Designing a minibinder against a Xanthomonas tyrosine phosphatase family protein

A threonine in a surface loop is the landmark of this site, offering a binder both a side chain to lean against and a backbone to hydrogen bond with. It belongs to a Xanthomonas protein of the protein tyrosine phosphatase family, and the sequence here may be a single domain. The binder has 76 residues. All structures and outcomes are computed, with each change judged by a model's score for the interface and nothing measured.

Target sequence: MPGSTSCKRAHHRVTSTTNHPLLSFERLRMHTATLFAPGLYSSGQPSVDDLAALAAIGVRSIINLRGADEDSGYDGAHEAARLGMRYMTLPIVGPDAVTAENAARLAHAIQHARTDGDVLVHCASGNRVGALIALERGLHGDSPAQAIALGRAAGLTTLEPCVVQLLNP

Starting binder: MSRYERVAKEIRSSKELSSDDKDAAEWLAMQYVKKTGSGDLPNLLEYAREFYESGESSGFKDPEAIIDFFEKVLGR

The two are predicted to dock like this:
């Protein structure tokens, strides 16, 4: 019973009562994670506190797009495991890794991961997450405008021209 | 090593550029090479300036860090 009760009420309590400064503290703890589709979050590099907050709201999998040389200052696999979440890496380093193949790899990883609960996909800022999400949707039936809108919701910023070019070669 | 390869390494190791700006800078250099066929980057700075003046840089609000970086690395 615990998952349905706590998950159901957590965001209700956050949204209903507090003065801006107190609400800002809770939002700051979560400010790097955005729900961009049902059960799917994106962010830049989460802190250990962010991971705990994600676990509390029902996230069960972390997909890290950062390369091995992008040190986060803690062991993400260890902290995710301690919090009961699965953890995988799918390194996307540089704009030449924004490809149809890698977009498909991310889509497959998400599909597998979401059988256990909600999923966080992250990189340093969310930019690479947004790029691959947009590219996958645009290559599989969404218009370029729809694909880019979802990519932006997932964190796409400076890689948008890259994605636009790939969707309109 | 081509100038492009040296610039790409400098982008990845930069302490001045954000992760997002590194991706943008590397993509612009890649596009320049694709368009011109030249890894020597003779007009990359002008290309980058024109790109950001055109308004085609959606999702990016402050190109000065990238332009300043290219000015420094390209021998200016």
């Amino acid at each position: 019973m615990p998952g349905s009760t706590s998950c159901k009420r957590a965001h209700h309590r956050v949204t209903s009562t507090t003065n801006h400064p107190l609400l800002s503290f809770e939002r700051l703890r979560m400010h790097t994670a955005t729900l961009f589709a049902p059960g799917l979050y994106s962010s830049g590099q989460p802190s250990v506190d962010d991971l705990a907050a994600l676990a509390a709201i029902g996230v069960r999998s972390i997909i890290n797009l950062r390369g091995a040389d992008e040190d986060s200052g803690y062991d993400g696999a260890h902290e995710a495991a301690r919090l009961g979440m699965r953890y995988m890496t799918l390194p996307i380093v540089g704009p030449d890794a924004v490809t149809a193949e890698n977009a498909a790899r991310l889509a497959h990883a998400i599909q597998h991961a979401r059988t256990d609960g909600d999923v966080l996909v992250h990189c340093a800022s969310g930019n690479r997450v947004g790029a691959l999400i947009a590219l996958e949707r645009g290559l599989h039936g969404d218009s370029p405008a729809q694909a880019i809108a979802l990519g932006r919701a997932a964190g796409l910023t400076t890689l948008e021209p890259c994605v636009v070019q790939l969707l309109n070669p | 090593m081509s100038r492009y390869e040296r610039v790409a390494k400098e982008i990845r190791s930069s302490k001045e550029l954000s992760s997002d700006d590194k991706d943008a800078a590397e993509w612009l250099a890649m596009q320049y090479v694709k368009k011109t066929g030249s890894g020597d980057l003779p007009n990359l700075l002008e290309y980058a300036r024109e790109f950001y003046e055109s308004g085609e840089s959606s999702g990016f609000k402050d190109p000065e860090a990238i332009i300043d970086f290219f000015e420094k690395v390209l021998g200016r």

That threonine is the target's Thr158. Near it lie the polar Ser125, Asn127 and Thr157, and the site continues across Pro161, Cys162 and Pro95, with the acidic Asp96 and Glu160 alongside. The binder meets this surface with helix 2, part of helix 3 and the following loop. Throughout, residues numbered above 90 are the target's and the rest are the binder's.

The first mutant combines A24G and K61P. Ala24, in helix 2, rests against the target's Thr158, while Lys61, in the loop, has no lasting contact. The pair is superior by the score and becomes the best design so far. Gly24 and Pro61 only graze Thr158, and Asp20 stops packing against it, but Gly59 gains a backbone-to-backbone hydrogen bond with that threonine. Removing a methyl group may let the loop settle closer, or proline may stiffen it; their shares cannot be separated.

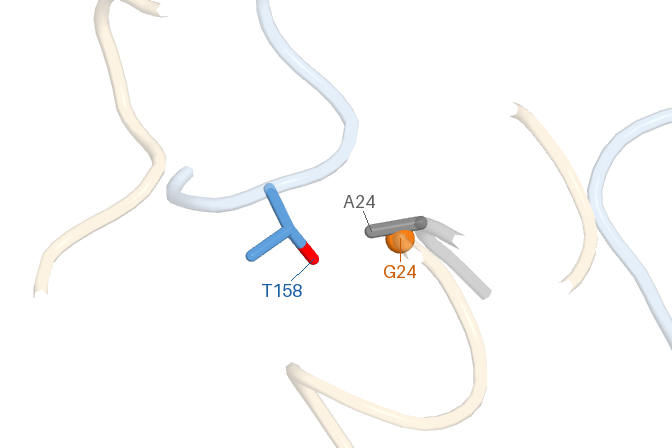
A24G beside Thr158, with the old side chain gray, the new one orange and target residues blue. The close-ups each come from a single predicted structure, whose polar contacts are dashed; the discussion ignores those that don't recur across predictions.

E26Y and M30N alter helix 2, where Glu26 lies against the target's Pro95 and Met30 covers Pro95 and Asp96. The result is a large predicted loss, and the mutant is dropped. Tyr26 still meets Pro95 and Asn30 hydrogen bonds to Asp96, but the bonds from Asp23 to Asn127 and from Gly59 to Thr158 disappear. One new polar contact may be poor compensation for methionine's nonpolar cover.

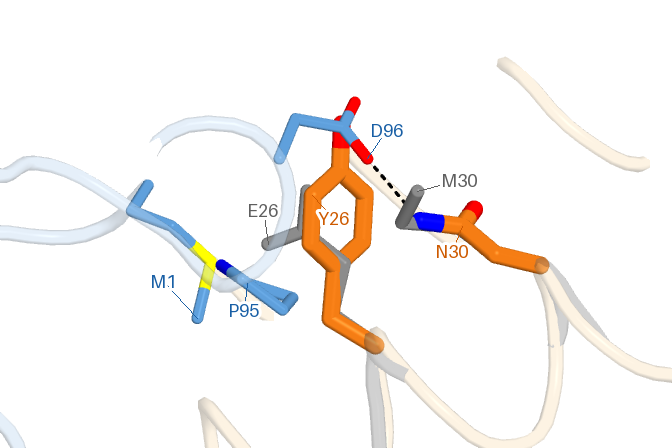
M30N and E26Y near Pro95 and Asp96, with the old binder laid onto the new pose.

E26V and M30R replace the same two residues over Pro95. This mutant is far inferior by the score and is discarded. The model cannot place it reliably, so any appeal of arginine for the target's Asp96 remains unconfirmed. Losing Met30 is common to both pairs, though neither isolates it.

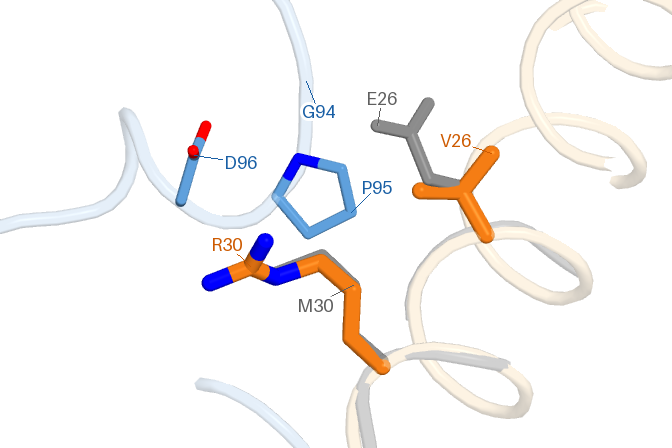
M30R and E26V near Gly94, Pro95 and Asp96, overlaid on the earlier pose.

Next come Q31W and F60A. Gln31, in helix 2, now only brushes the target's Gln165, whereas Phe60, in the loop, sits against Thr158 and Pro161. Together they are expected to reduce affinity and are not kept. The binder adopts a different pose, with Trp31 against Pro161, Cys162 and Gln165 and Ala60 just reaching Thr157. The added ring apparently fails to make up for the one removed.

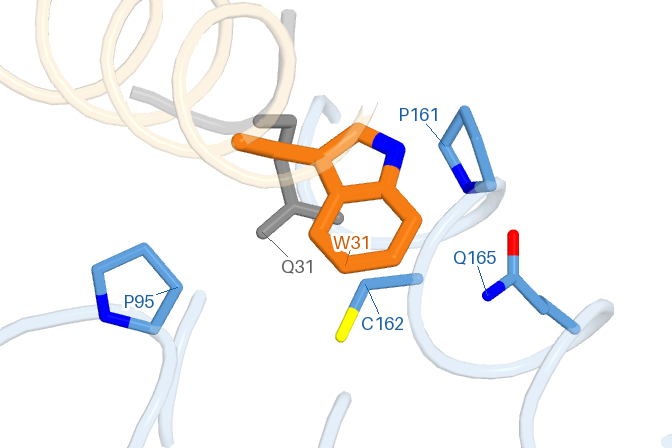
Q31W with Pro95, Pro161, Cys162 and Gln165, the old binder laid onto the new pose.

E56L and S58P both fall in the loop after helix 3. Glu56 skims the target's Pro161, and Ser58 hydrogen bonds to Arg152 and Glu160. The score is essentially unchanged, so the best design so far stands. Leu56 makes no regular contact and Gly59 loses its bond to Thr158. However, Pro58 bonds to Arg152 through its backbone, Ser57 takes up bonds to Arg152 and Glu160, and Pro61 leans on Thr157. The rearranged contacts seem to offset those lost.

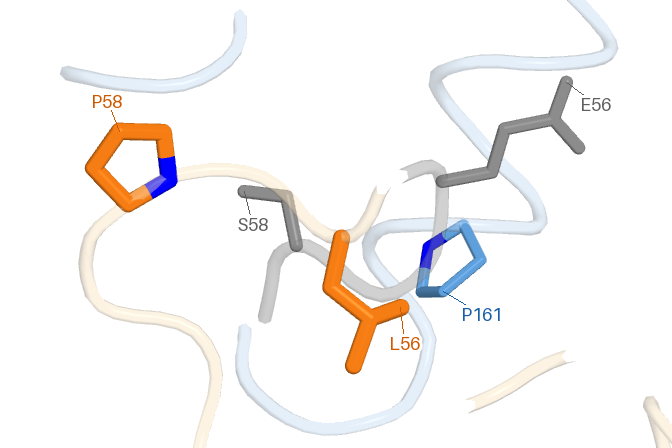
S58P and E56L near Pro161, with the old binder laid onto the new pose.

F51Y adds a hydroxyl to the helix 3 ring that rests on the target's Pro161, and E56D shortens the glutamate that skims the same proline. The pair brings a predicted loss and is set aside. Tyr51 hardly reaches Pro161, Asp56 has no stable contact, and Ser58 loses its bond to Arg152. A polar ring tip may suit this nonpolar spot poorly, although E56D could also contribute.

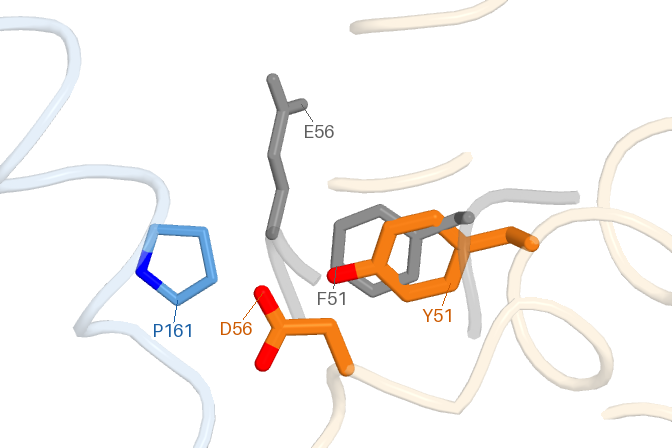
F51Y and E56D near the target's Pro161.

G39E changes a loop glycine that makes no sustained contact with the target. It is expected to enhance affinity and joins the best design so far. Glu39 also stays clear of the target, so contacts do not explain the gain. An effect on the binder's own conformation or charge is possible.

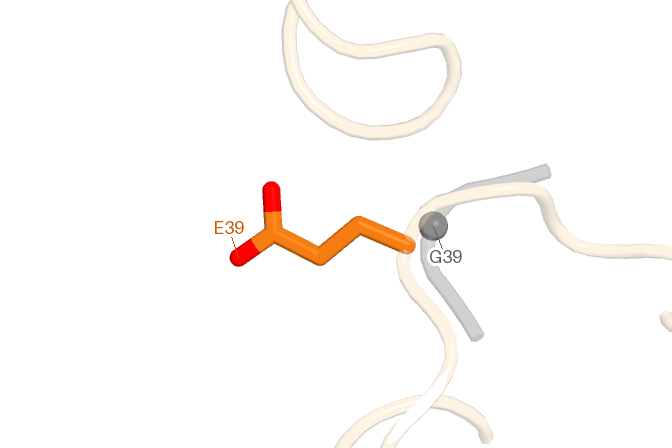
G39E, with no target residue near enough to be drawn.

R12K and D20E each preserve a charge. Arg12, in helix 1, has no regular target contact. Asp20, in helix 2, hydrogen bonds to the target's Ser125 and Thr157, makes a backbone hydrogen bond with Thr158 and lies against Asn127. The mutant is far inferior by the score and is rejected. No dependable pose emerges. Glutamate's extra carbon probably pushes the carboxylate out of position among these closely spaced partners, though R12K is not ruled out.

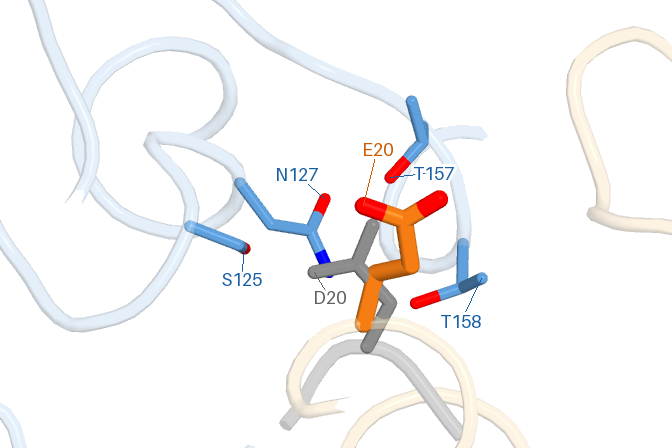
D20E among Ser125, Asn127, Thr157 and Thr158.

D20E is then paired with E26M, changing both that hydrogen-bonding aspartate and the glutamate over Pro95. A large predicted loss follows, and neither change is kept. The placement is again uncertain. Seeing this with a different partner strengthens the suspicion that length matters at position 20.

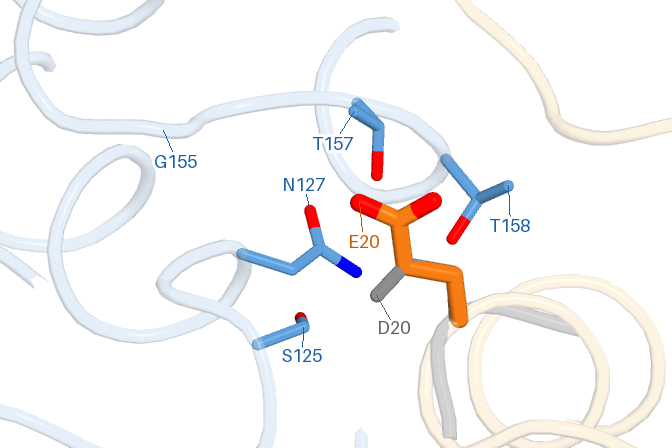
D20E near Ser125, Asn127, Thr157 and Thr158, overlaid on the earlier pose.

E26L and Y52L introduce two leucines. Glu26 touches the target's Pro95, and in the starting design it sits close to the like-charged Asp96; Tyr52, in helix 3, has no persistent contact. The pair gives a predicted gain and is carried forward. Leu26 keeps the contact with Pro95, Leu52 stays off the target, and Asp23 loses its bond to Asn127. Leucine plausibly suits the proline ring while removing charge repulsion, but Y52L may share the credit. The earlier uncharged replacements at position 26 all came with changes to Met30 or Asp20, which could have masked any benefit.

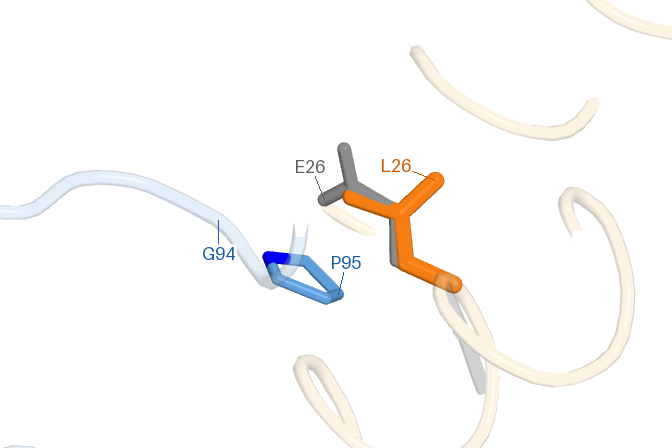
E26L beside the target's Gly94 and Pro95.

D20T and G59L change the aspartate in the polar cluster and the loop glycine whose backbone pairs with the target's Thr158. Predicted affinity falls sharply, and the mutant is abandoned. The model finds no trustworthy placement. Threonine lacks the carboxylate, and leucine may crowd the loop or restrict its backbone; either could be enough.

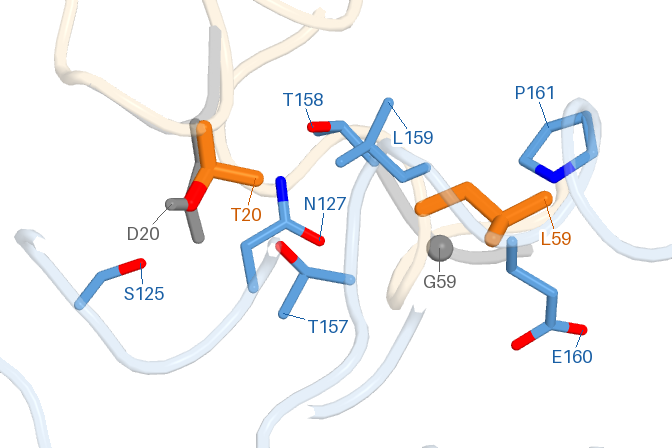
D20T and G59L near Ser125, Asn127 and Thr157 through Pro161, overlaid on the earlier pose.

Another mutant joins D20E to D21G, lengthening Asp20 and removing the side chain of its helix 2 neighbor, which lightly touches the target's Thr158. It is much inferior by the score and goes no further. Its pose is unresolved, as with the other Glu20 mutants, and a glycine here might also loosen the helix.

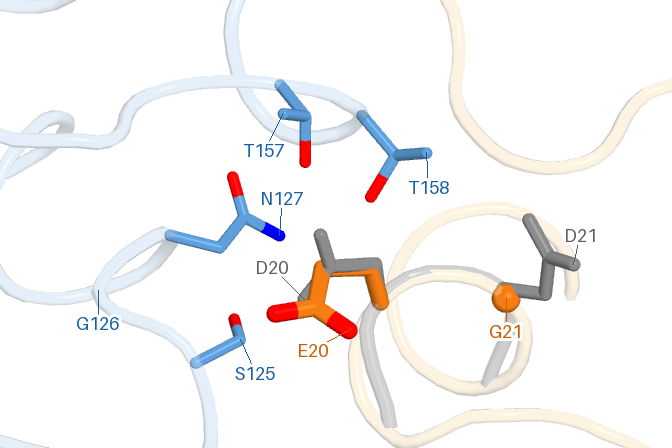
D20E and D21G near Ser125, Gly126, Asn127, Thr157 and Thr158, overlaid on the earlier pose.

G24D alone puts a charged side chain where the glycine of helix 2 just brushes the target's Thr158. The predicted loss is large, so Gly24 stays. With no reliable pose the reason is an inference: a position that accommodates alanine or glycine probably lacks room for a carboxylate and the water around it.

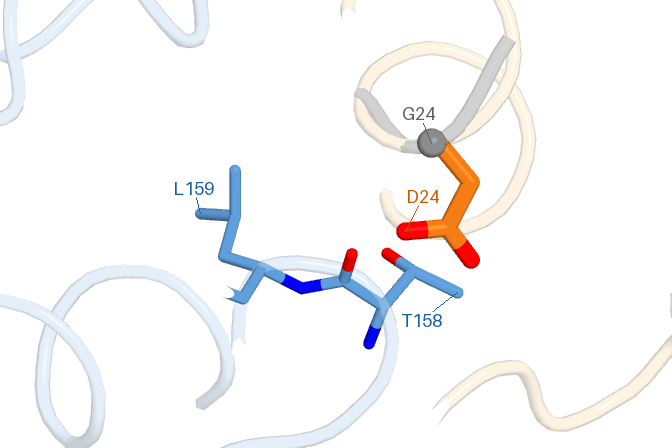
G24D beside Thr158 and Leu159, overlaid on the earlier pose.

F60L swaps the loop ring lying across the target's Thr158 and Pro161 for a branched aliphatic side chain. This is expected to reduce affinity greatly and is not adopted. The binder can no longer be positioned with confidence, suggesting that nonpolar character alone is insufficient here.

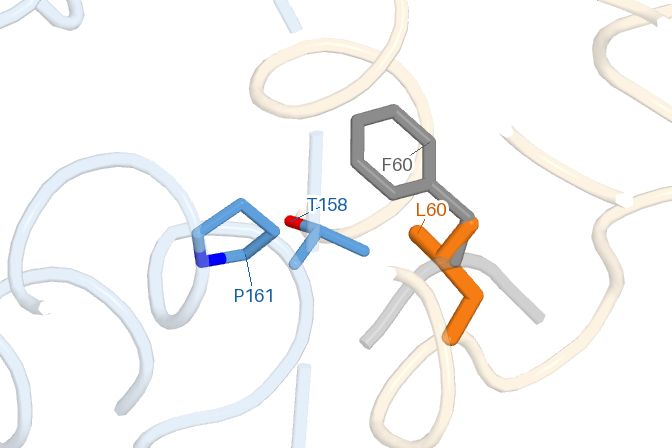
F60L near the target's Thr158 and Pro161.

F60M tries a longer, flexible side chain in place of that same ring. By the score it is far inferior, and Phe60 is retained. Met60 still lies against Thr158, which Asp20 now packs against too, but the contact with Pro161 is gone. Taken with the alanine and leucine mutants, this suggests that a broad, flat ring is needed to span both target residues.

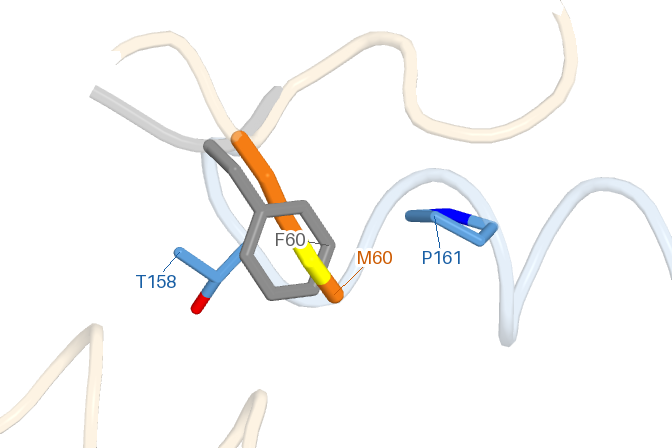
F60M near the target's Thr158 and Pro161.

P61Y replaces the loop proline that grazes the target's Thr158. The change brings a steep predicted loss and is left out. No convincing pose is found. Tyrosine may be too bulky beside the target's loop, or may give up useful stiffness, although the starting design does dock with a flexible lysine here.

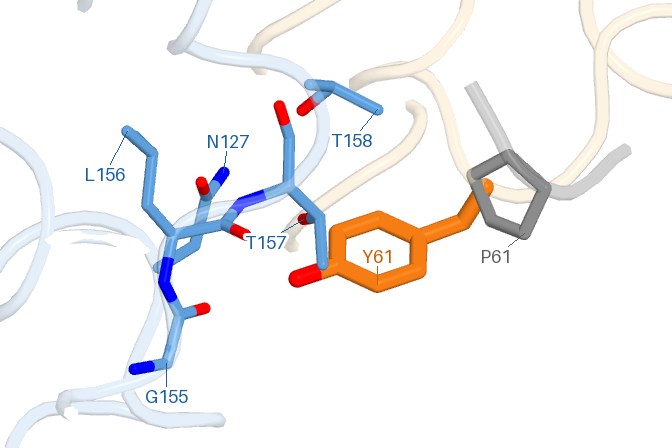
P61Y near Asn127 and Gly155 through Thr158, overlaid on the earlier pose.

D20Y puts an aromatic ring in place of the aspartate bonded to the target's Ser125, Thr157 and Thr158. Affinity is expected to drop greatly, and Asp20 remains. The model again cannot settle on a placement. This single change isolates position 20 and, alongside the glutamate and threonine mutants, points to a need for a short carboxylate.

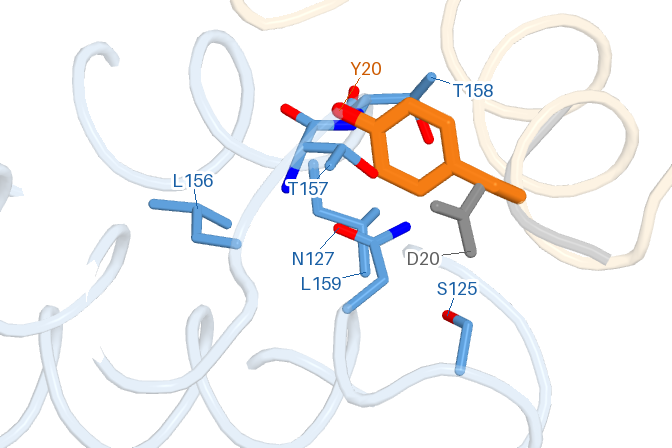
D20Y near Ser125, Asn127 and Leu156 through Leu159, overlaid on the earlier pose.

The best design overall carries A24G, E26L, G39E, Y52L and K61P. It is far superior to the start by the score, and its interface is predicted with confidence.

Final binder: MSRYERVAKEIRSSKELSSDDKDGALWLAMQYVKKTGSEDLPNLLEYAREFLESGESSGFPDPEAIIDFFEKVLGR

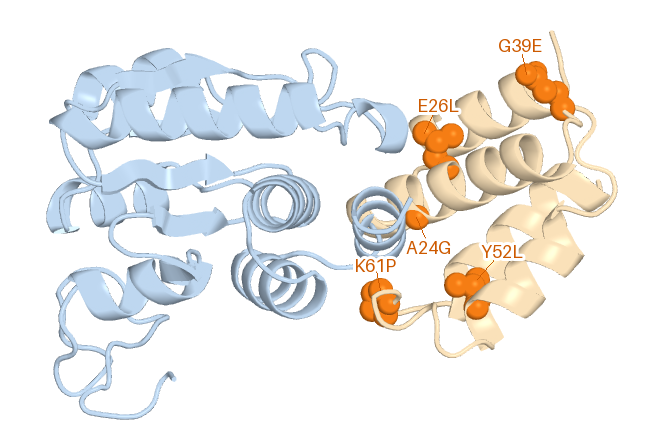
The final complex, with the target pale blue, the binder pale orange and side chains that differ from the start as orange spheres.

The predictions favor a binder that fits closely around the target's Thr158. That means aspartate at binder position 20 for Ser125 and Thr157, a minimal side chain at 24, and phenylalanine at 60 spanning Thr158 and Pro161. In the loop, Gly59 pairs with the Thr158 backbone and Ser58 bonds to Glu160, although a rearranged loop scores about as well. Pro61 is favored in combination with Gly24.

Across the rest of the site, the models favor mostly nonpolar cover: Leu26 and Met30 over the target's Pro95, and Phe51 on Pro161. Trp27 spans Pro95, Pro161 and Cys162, and Asp23 rests against Leu159, though neither is tested by a change. Glu39 helps the score without touching the target. The changes to avoid are replacing Asp20, even with glutamate, putting a carboxylate at 24 or a large ring at 61, and exchanging Phe60 for an aliphatic residue. On weaker evidence from paired changes, polar replacements for Met30 and Phe51 are also disfavored.